Interviewer: The target is a TetR family transcriptional regulator C-terminal domain-containing protein from Bacillota: MEKQNLFVNKIDFEEFINFALQLLPLDKEREIEFVAWTALVNKSLSNEDMRKVAHDNLLKNYEGIKQVFKLMVDSGIFKATLDINKSTNEFYSFLEGLSQHSLLLRDYYNDKLLKDLVERFVKSNYLDKDLNN

The starting design is a 64-residue minibinder: MKKYNAVQGWVYFLVEEKKDTITPEKIDAIDDLVDEALEDIEENGVSPDGVEDLFEKVLAIVLA

Computed backbone of the complex, before any changes:
């Protein structure tokens, strides 16, 4: 998450969507990561040491996603009026929900649907197209 | 075992948080638990119960 510099010069809509899809459990390694994350979160509800680990990891991920949002706003692709903190929190929560549902409803949530839902969410909420020139 | 894995990373976040009070013997025991868990995941797949069991065992070592 720390190394997002490959997009420093230019990041377009499709590159943002691909970045977001890499946060979903679309392959075996990412599925293992997400299942393990759910176990950590569950343990964190009753254990302060595990909660600190989960809390610190969540904040680190939020900061990484926030930097990508800043790039999209600075480039003019996302709305200049976005509340970057709220949008980052909203988007990360959306991806977490998608991740959970995709693993529980595997027949319904294929890769094509997941990409469509992410694209739809980003276009509806963040893309700078309000005047339709 | 040397390759990155999120399970391993989160266990070692906890170890790092306690490193001033955790002994080399406890670290070795935790390493063994992590290695066993990663082998089990590789052979049998990941389960939330299995990962929770690992975390409980690591916590028992860290807090002893």
């Amino acid at each position: 998450m720390e190394k997002q510099n490959l997009f420093v010069n230019k990041i377009d809509f499709e590159e943002f969507i691909n970045f977001a899809l890499q946060l979903l459990p679309l392959d075996k390694e990412r599925e293992i990561e997400f299942v393990a994350w759910t176990a950590l979160v569950n343990k964190s509800l009753s254990n302060e040491d595990m909660r600190k680990v989960a809390h610190d990891n969540l904040l680190k991920n939020y900061e990484g996603i926030k930097q990508v949002f800043k790039l999209m706003v600075d480039s003019g692709i996302f709305k200049a009026t976005l509340d970057i903190n709220k949008s980052t929190n909203e988007f990360y929560s959306f991806l977490e929900g998608l991740s959970q549902h995709s693993l529980l409803l595997r027949d319904y949530y294929n890769d094509k649907l997941l990409k469509d839902l992410v694209e739809r969410f980003v276009k509806s909420n963040y893309l700078d197209k309000d005047l339709n020139n | 075992m040397k390759k990155y894995n999120a399970v391993q990373g989160w266990v070692y976040f906890l170890v790092e948080e306690k490193k001033d009070t955790i002994t080399p013997e406890k670290i070795d025991a935790i390493d063994d638990l992590v290695d066993e868990a990663l082998e089990d995941i590789e052979e049998n797949g990941v389960s939330p119960d299995g990962v929770e069991d690992l975390f409980e065992k690591v916590l028992a070592i860290v807090l002893a």

Where do they meet?

Designer: Binder helices 1 and 3, with help from helix 2 and the following loop, cover a mostly helical target surface from E29 to N57. Structures and effects on binding alike come from computation, not experiment.

Interviewer: What happens with F13E+P48L?

Designer: Computed binding goes up sharply. In helix 1, E13 keeps phenylalanine's contact with target V53 and adds a hydrogen bond to target N57. In helix 3, proline meets target V35, whereas leucine reaches T38 and A39. Either swap could be responsible, and both carry forward.

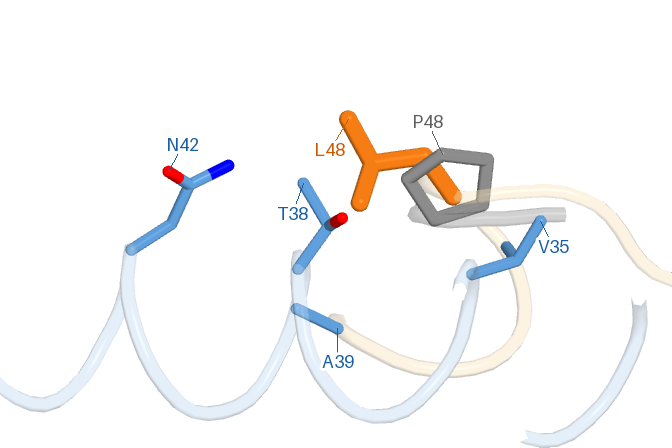
P48L beside target V35, T38, A39 and N42, with the old side chain gray, the new one orange and target residues blue. In every panel, a dashed line is a polar contact in that particular model; a bond that most other predictions lack is treated as absent in the text.

Interviewer: And E52W+L63R?

Designer: Computed binding goes down, so neither stays. In helix 3, tryptophan lies against target N42 and K43 but lacks glutamate's hydrogen bond to N42, a possible cause. Binder position 63 also loses its faint contacts.

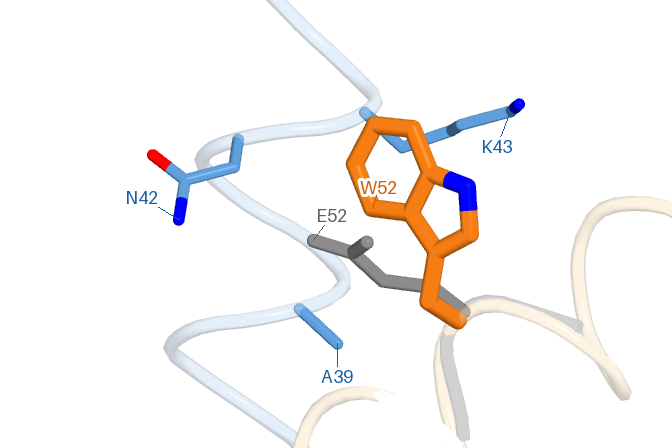
E52W with target A39, N42 and K43.

Interviewer: What about Y4R+V46A?

Designer: This pair lowers computed binding and is dropped. Both swaps sit in loops. Arginine loses tyrosine's glancing contact with target E29. Alanine still meets target I32 and V35, though it may cover them less fully than valine.

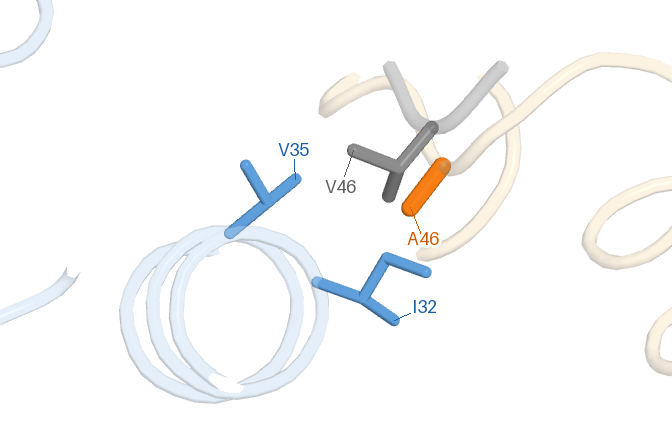
V46A with target I32 and V35.

Interviewer: How does E17D+E56W fare?

Designer: Computed binding falls steeply, and both are discarded. Beforehand, binder E17 rests against target K52, and binder E56 forms a salt bridge with target K43. Tryptophan cannot supply that charge, but the variant has no reliable predicted placement, so its contacts are unknown.

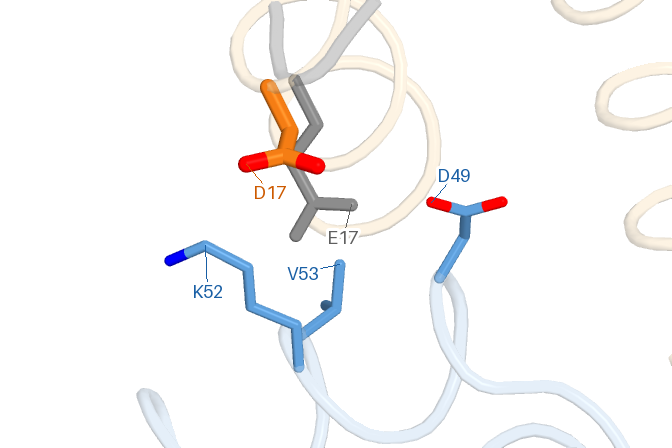
E17D with target D49, K52 and V53.

Interviewer: What does E13L+L14N do?

Designer: It sends computed binding far down, so neither is kept. The binding geometry is again uncertain. Leucine cannot reproduce E13's hydrogen bond to target N57, and polar asparagine may suit target M50 less than L14 does.

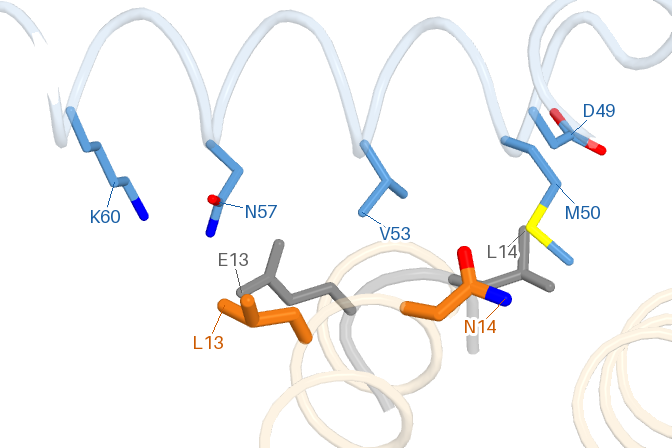
E13L+L14N with target D49, M50, V53 and N57.

Interviewer: And E17N+E56D?

Designer: Computed binding goes up, making this the best design so far. N17 still touches target K52 but removes a negative charge near target D49 and D56, plausibly easing repulsion. The binder's shorter D56 preserves the salt bridge to target K43. The trial doesn't separate their contributions.

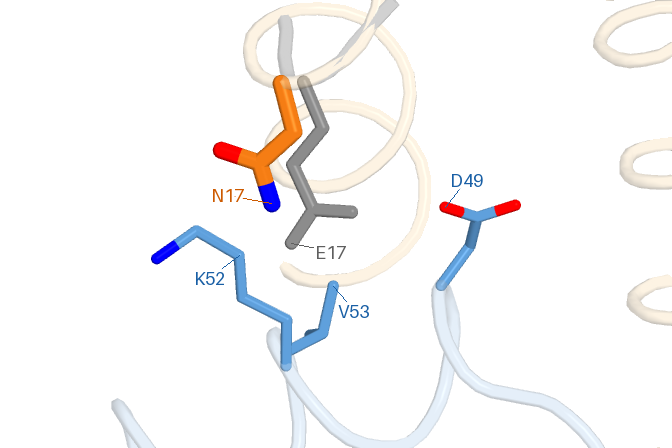
E17N with target D49, K52 and V53.

Interviewer: What comes of F55Y+D56W?

Designer: A large drop in computed binding, so both are rejected. Binder F55 had nestled among target A39, L40, K43 and M50, where an added hydroxyl might be hard to accommodate, and tryptophan removes K43's salt-bridge partner. Without a dependable structure for the variant, both explanations are tentative.

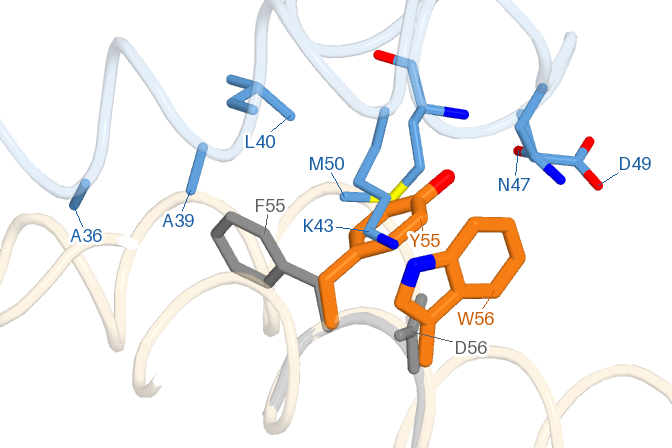
F55Y+D56W laid onto the earlier design's pose, with target A39, L40, K43 and M50.

Interviewer: What about W10Y alone?

Designer: Computed binding rises, and the swap joins the best design so far. In helix 1, tyrosine touches the same target residues as tryptophan: A36, W37, L40, V53 and N57. The ring's hydrogen bond to N57 disappears, as do contacts from binder I41 and V51 to target I32 and A36. Perhaps a smaller ring fits more easily, but the contacts don't explain the gain.

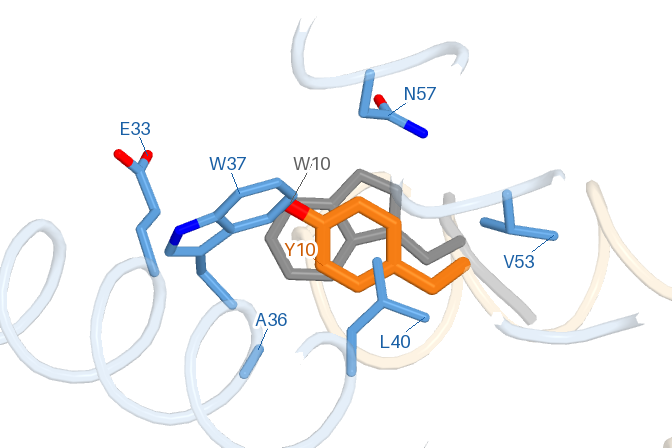
W10Y with target A36, W37, L40, V53 and N57.

Interviewer: And Y10F+N17L?

Designer: Computed binding holds about level, so Y10 and N17 stay. Phenylalanine keeps tyrosine's target neighbours except V53, while leucine meets target D49 as well as K52. Like asparagine, it brings no charge to that acidic area.

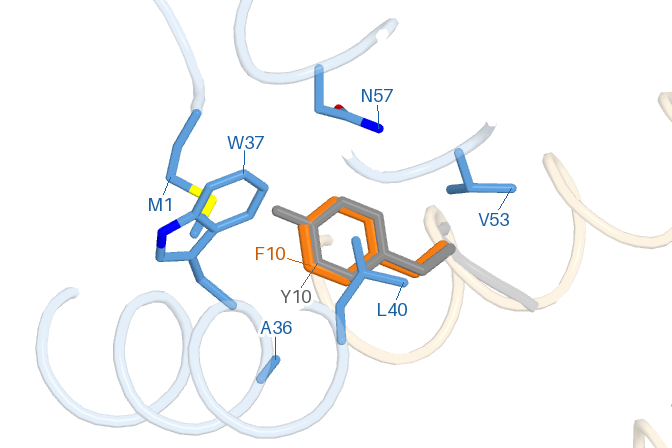
Y10F with target A36, W37, L40, V53 and N57.

Interviewer: How does E13Q compare?

Designer: Computed binding hardly moves, and E13 remains. Glutamine makes the same contact with target V53 and hydrogen bond to N57, suggesting that the charge is dispensable here.

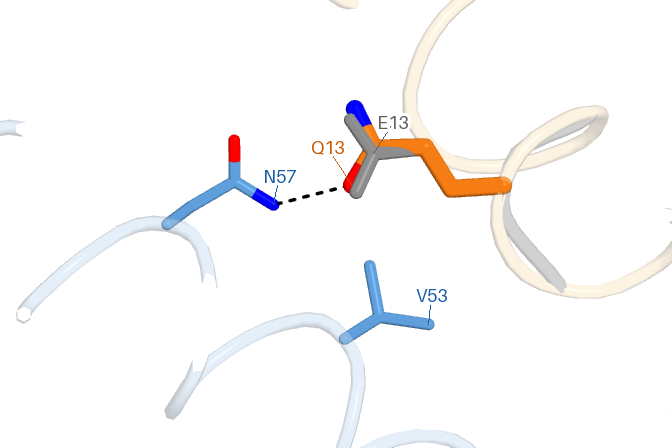
E13Q with target V53 and N57.

Interviewer: What happens with K2R?

Designer: There is no real change in computed binding, and the swap is left out. This loop lysine only grazes target E29, and arginine finds no lasting partner.

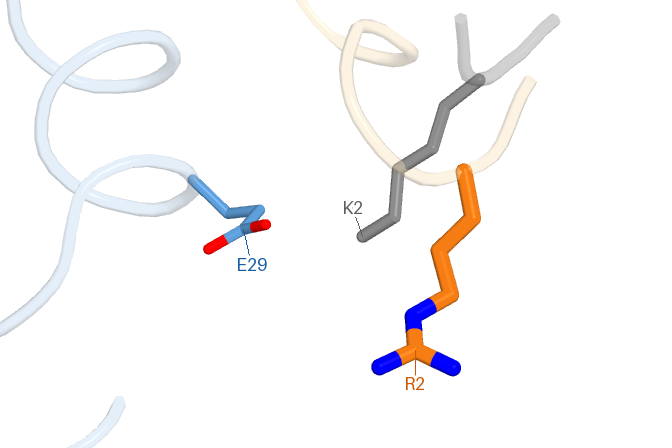
K2R with target E29.

Interviewer: And V46M+L48Y?

Designer: Computed binding goes down, so neither carries forward. Methionine keeps valine's contacts with target I32 and V35. Tyrosine gives up leucine's contact with target V35 and hydrogen-bonds to N42, while binder E52 loses its own bond to N42 and forms a salt bridge with target K43. The larger side chains may unsettle their neighbours.

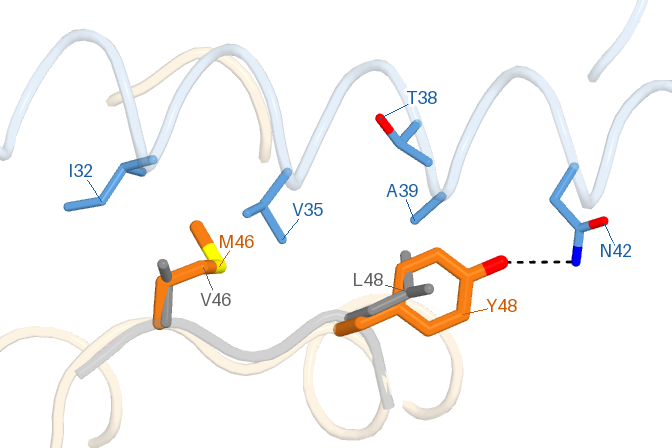
V46M+L48Y with target I32, V35, T38, A39 and N42.

Interviewer: What does A6G+Y10F give?

Designer: About the same computed binding, and neither is adopted. Glycine loosens alanine's contact with target E33, while phenylalanine retains all of tyrosine's partners. The hydroxyl appears unnecessary, though paired swaps could mask each other.

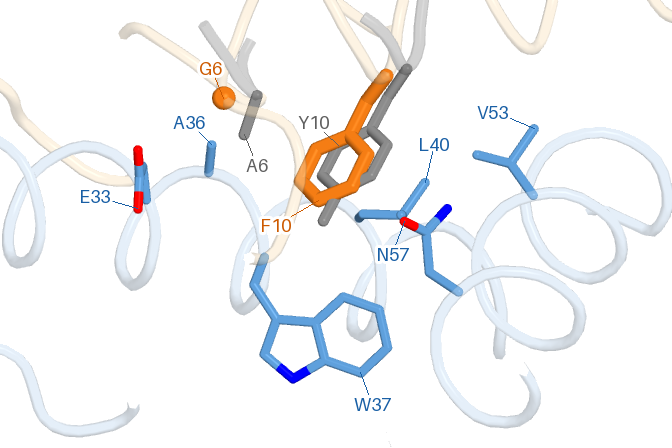
A6G+Y10F with target E33, A36, W37, L40, V53 and N57.

Interviewer: How about E13F+E52V?

Designer: Computed binding declines, and both glutamates stay. F13 still touches target V53 and N57, and V52 touches target A39, but the hydrogen bonds to target N57 and N42 are gone. Losing either could account for the decline.

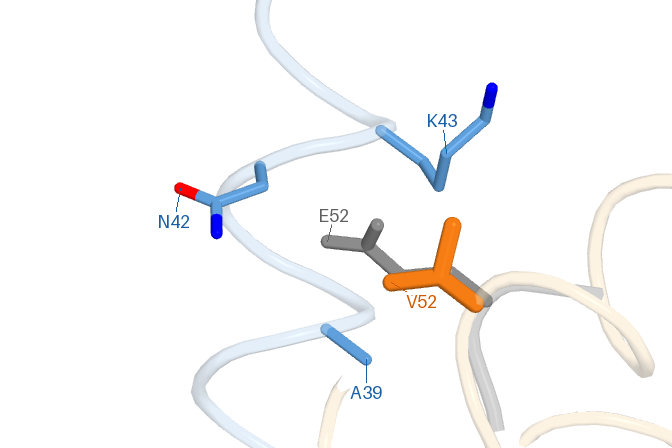
E52V with target A39, N42 and K43.

Interviewer: And E13D+L48F?

Designer: Computed binding is essentially unchanged, so the best design so far stands. Aspartate, though shorter, still hydrogen-bonds to target N57. Phenylalanine covers target T38 and A39 as leucine does, trading V35 for N42.

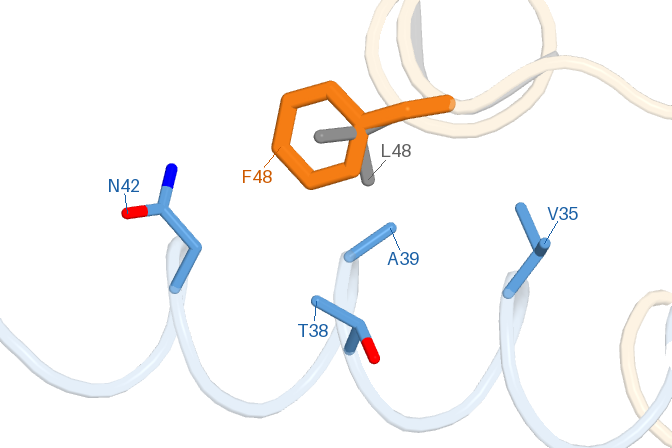
L48F with target V35, T38, A39 and N42.

Interviewer: What comes of L48V+L63F?

Designer: The pair leaves computed binding about where it is and isn't kept. Valine reaches target V35, T38 and A39 just as leucine does. F63 sits more firmly against target D49, without evident benefit.

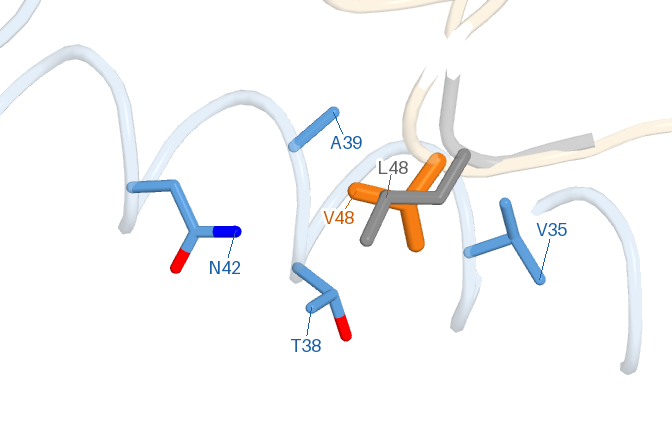
L48V with target V35, T38, A39 and N42.

Interviewer: And K2H?

Designer: Computed binding stays roughly flat, and K2 remains. Histidine, like lysine, merely brushes target E29.

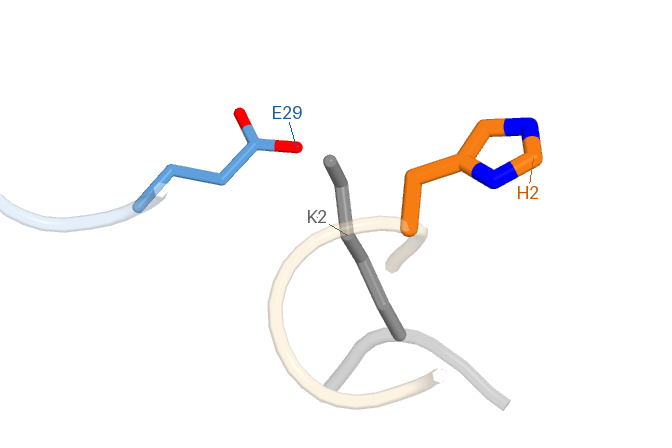
K2H with target E29, the old binder laid onto the new pose.

Interviewer: Which design ranks highest overall?

Designer: The one carrying W10Y+F13E+E17N+P48L+E56D, with a confidently predicted interface and computed binding far above the start: MKKYNAVQGYVYELVENKKDTITPEKIDAIDDLVDEALEDIEENGVSLDGVEDLFDKVLAIVLA

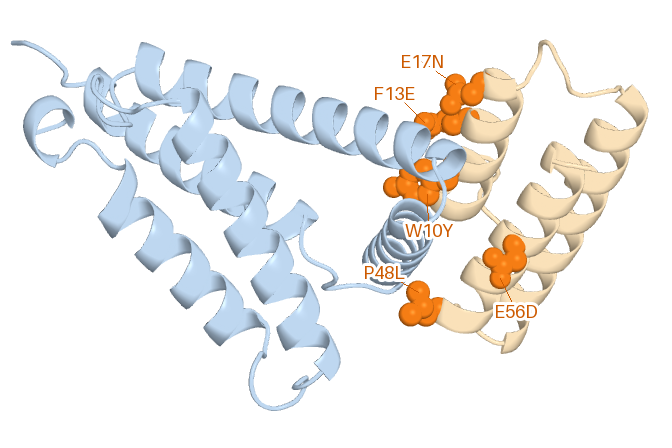
The final complex, target pale blue and binder pale orange, with side chains that differ from the start as orange spheres.

Interviewer: What does this target want from a binder?

Designer: On binder helix 1, the predictions favor a single aromatic ring at 10, against target A36, W37 and L40. They favor a hydrogen-bonding partner for target N57 at 13, where glutamate, glutamine and aspartate all serve, and probably an uncharged residue at 17.

Further along the binder, they favor valine at 46 and a nonpolar side chain such as leucine at 48, together covering target I32, V35, T38 and A39. Glutamate suits 52, bonding to target N42, and an acid suits 56, opposite target K43. Binder F55 and L59 cover target M50, while binder L14 and K18 meet target D49, though no trial isolates those four.

The predictions argue against tryptophan at 56, hydrophobic replacements for the hydrogen-bonding residues at 13 and 52, and enlarging 46 and 48 together. Each of those cautions rests on paired swaps.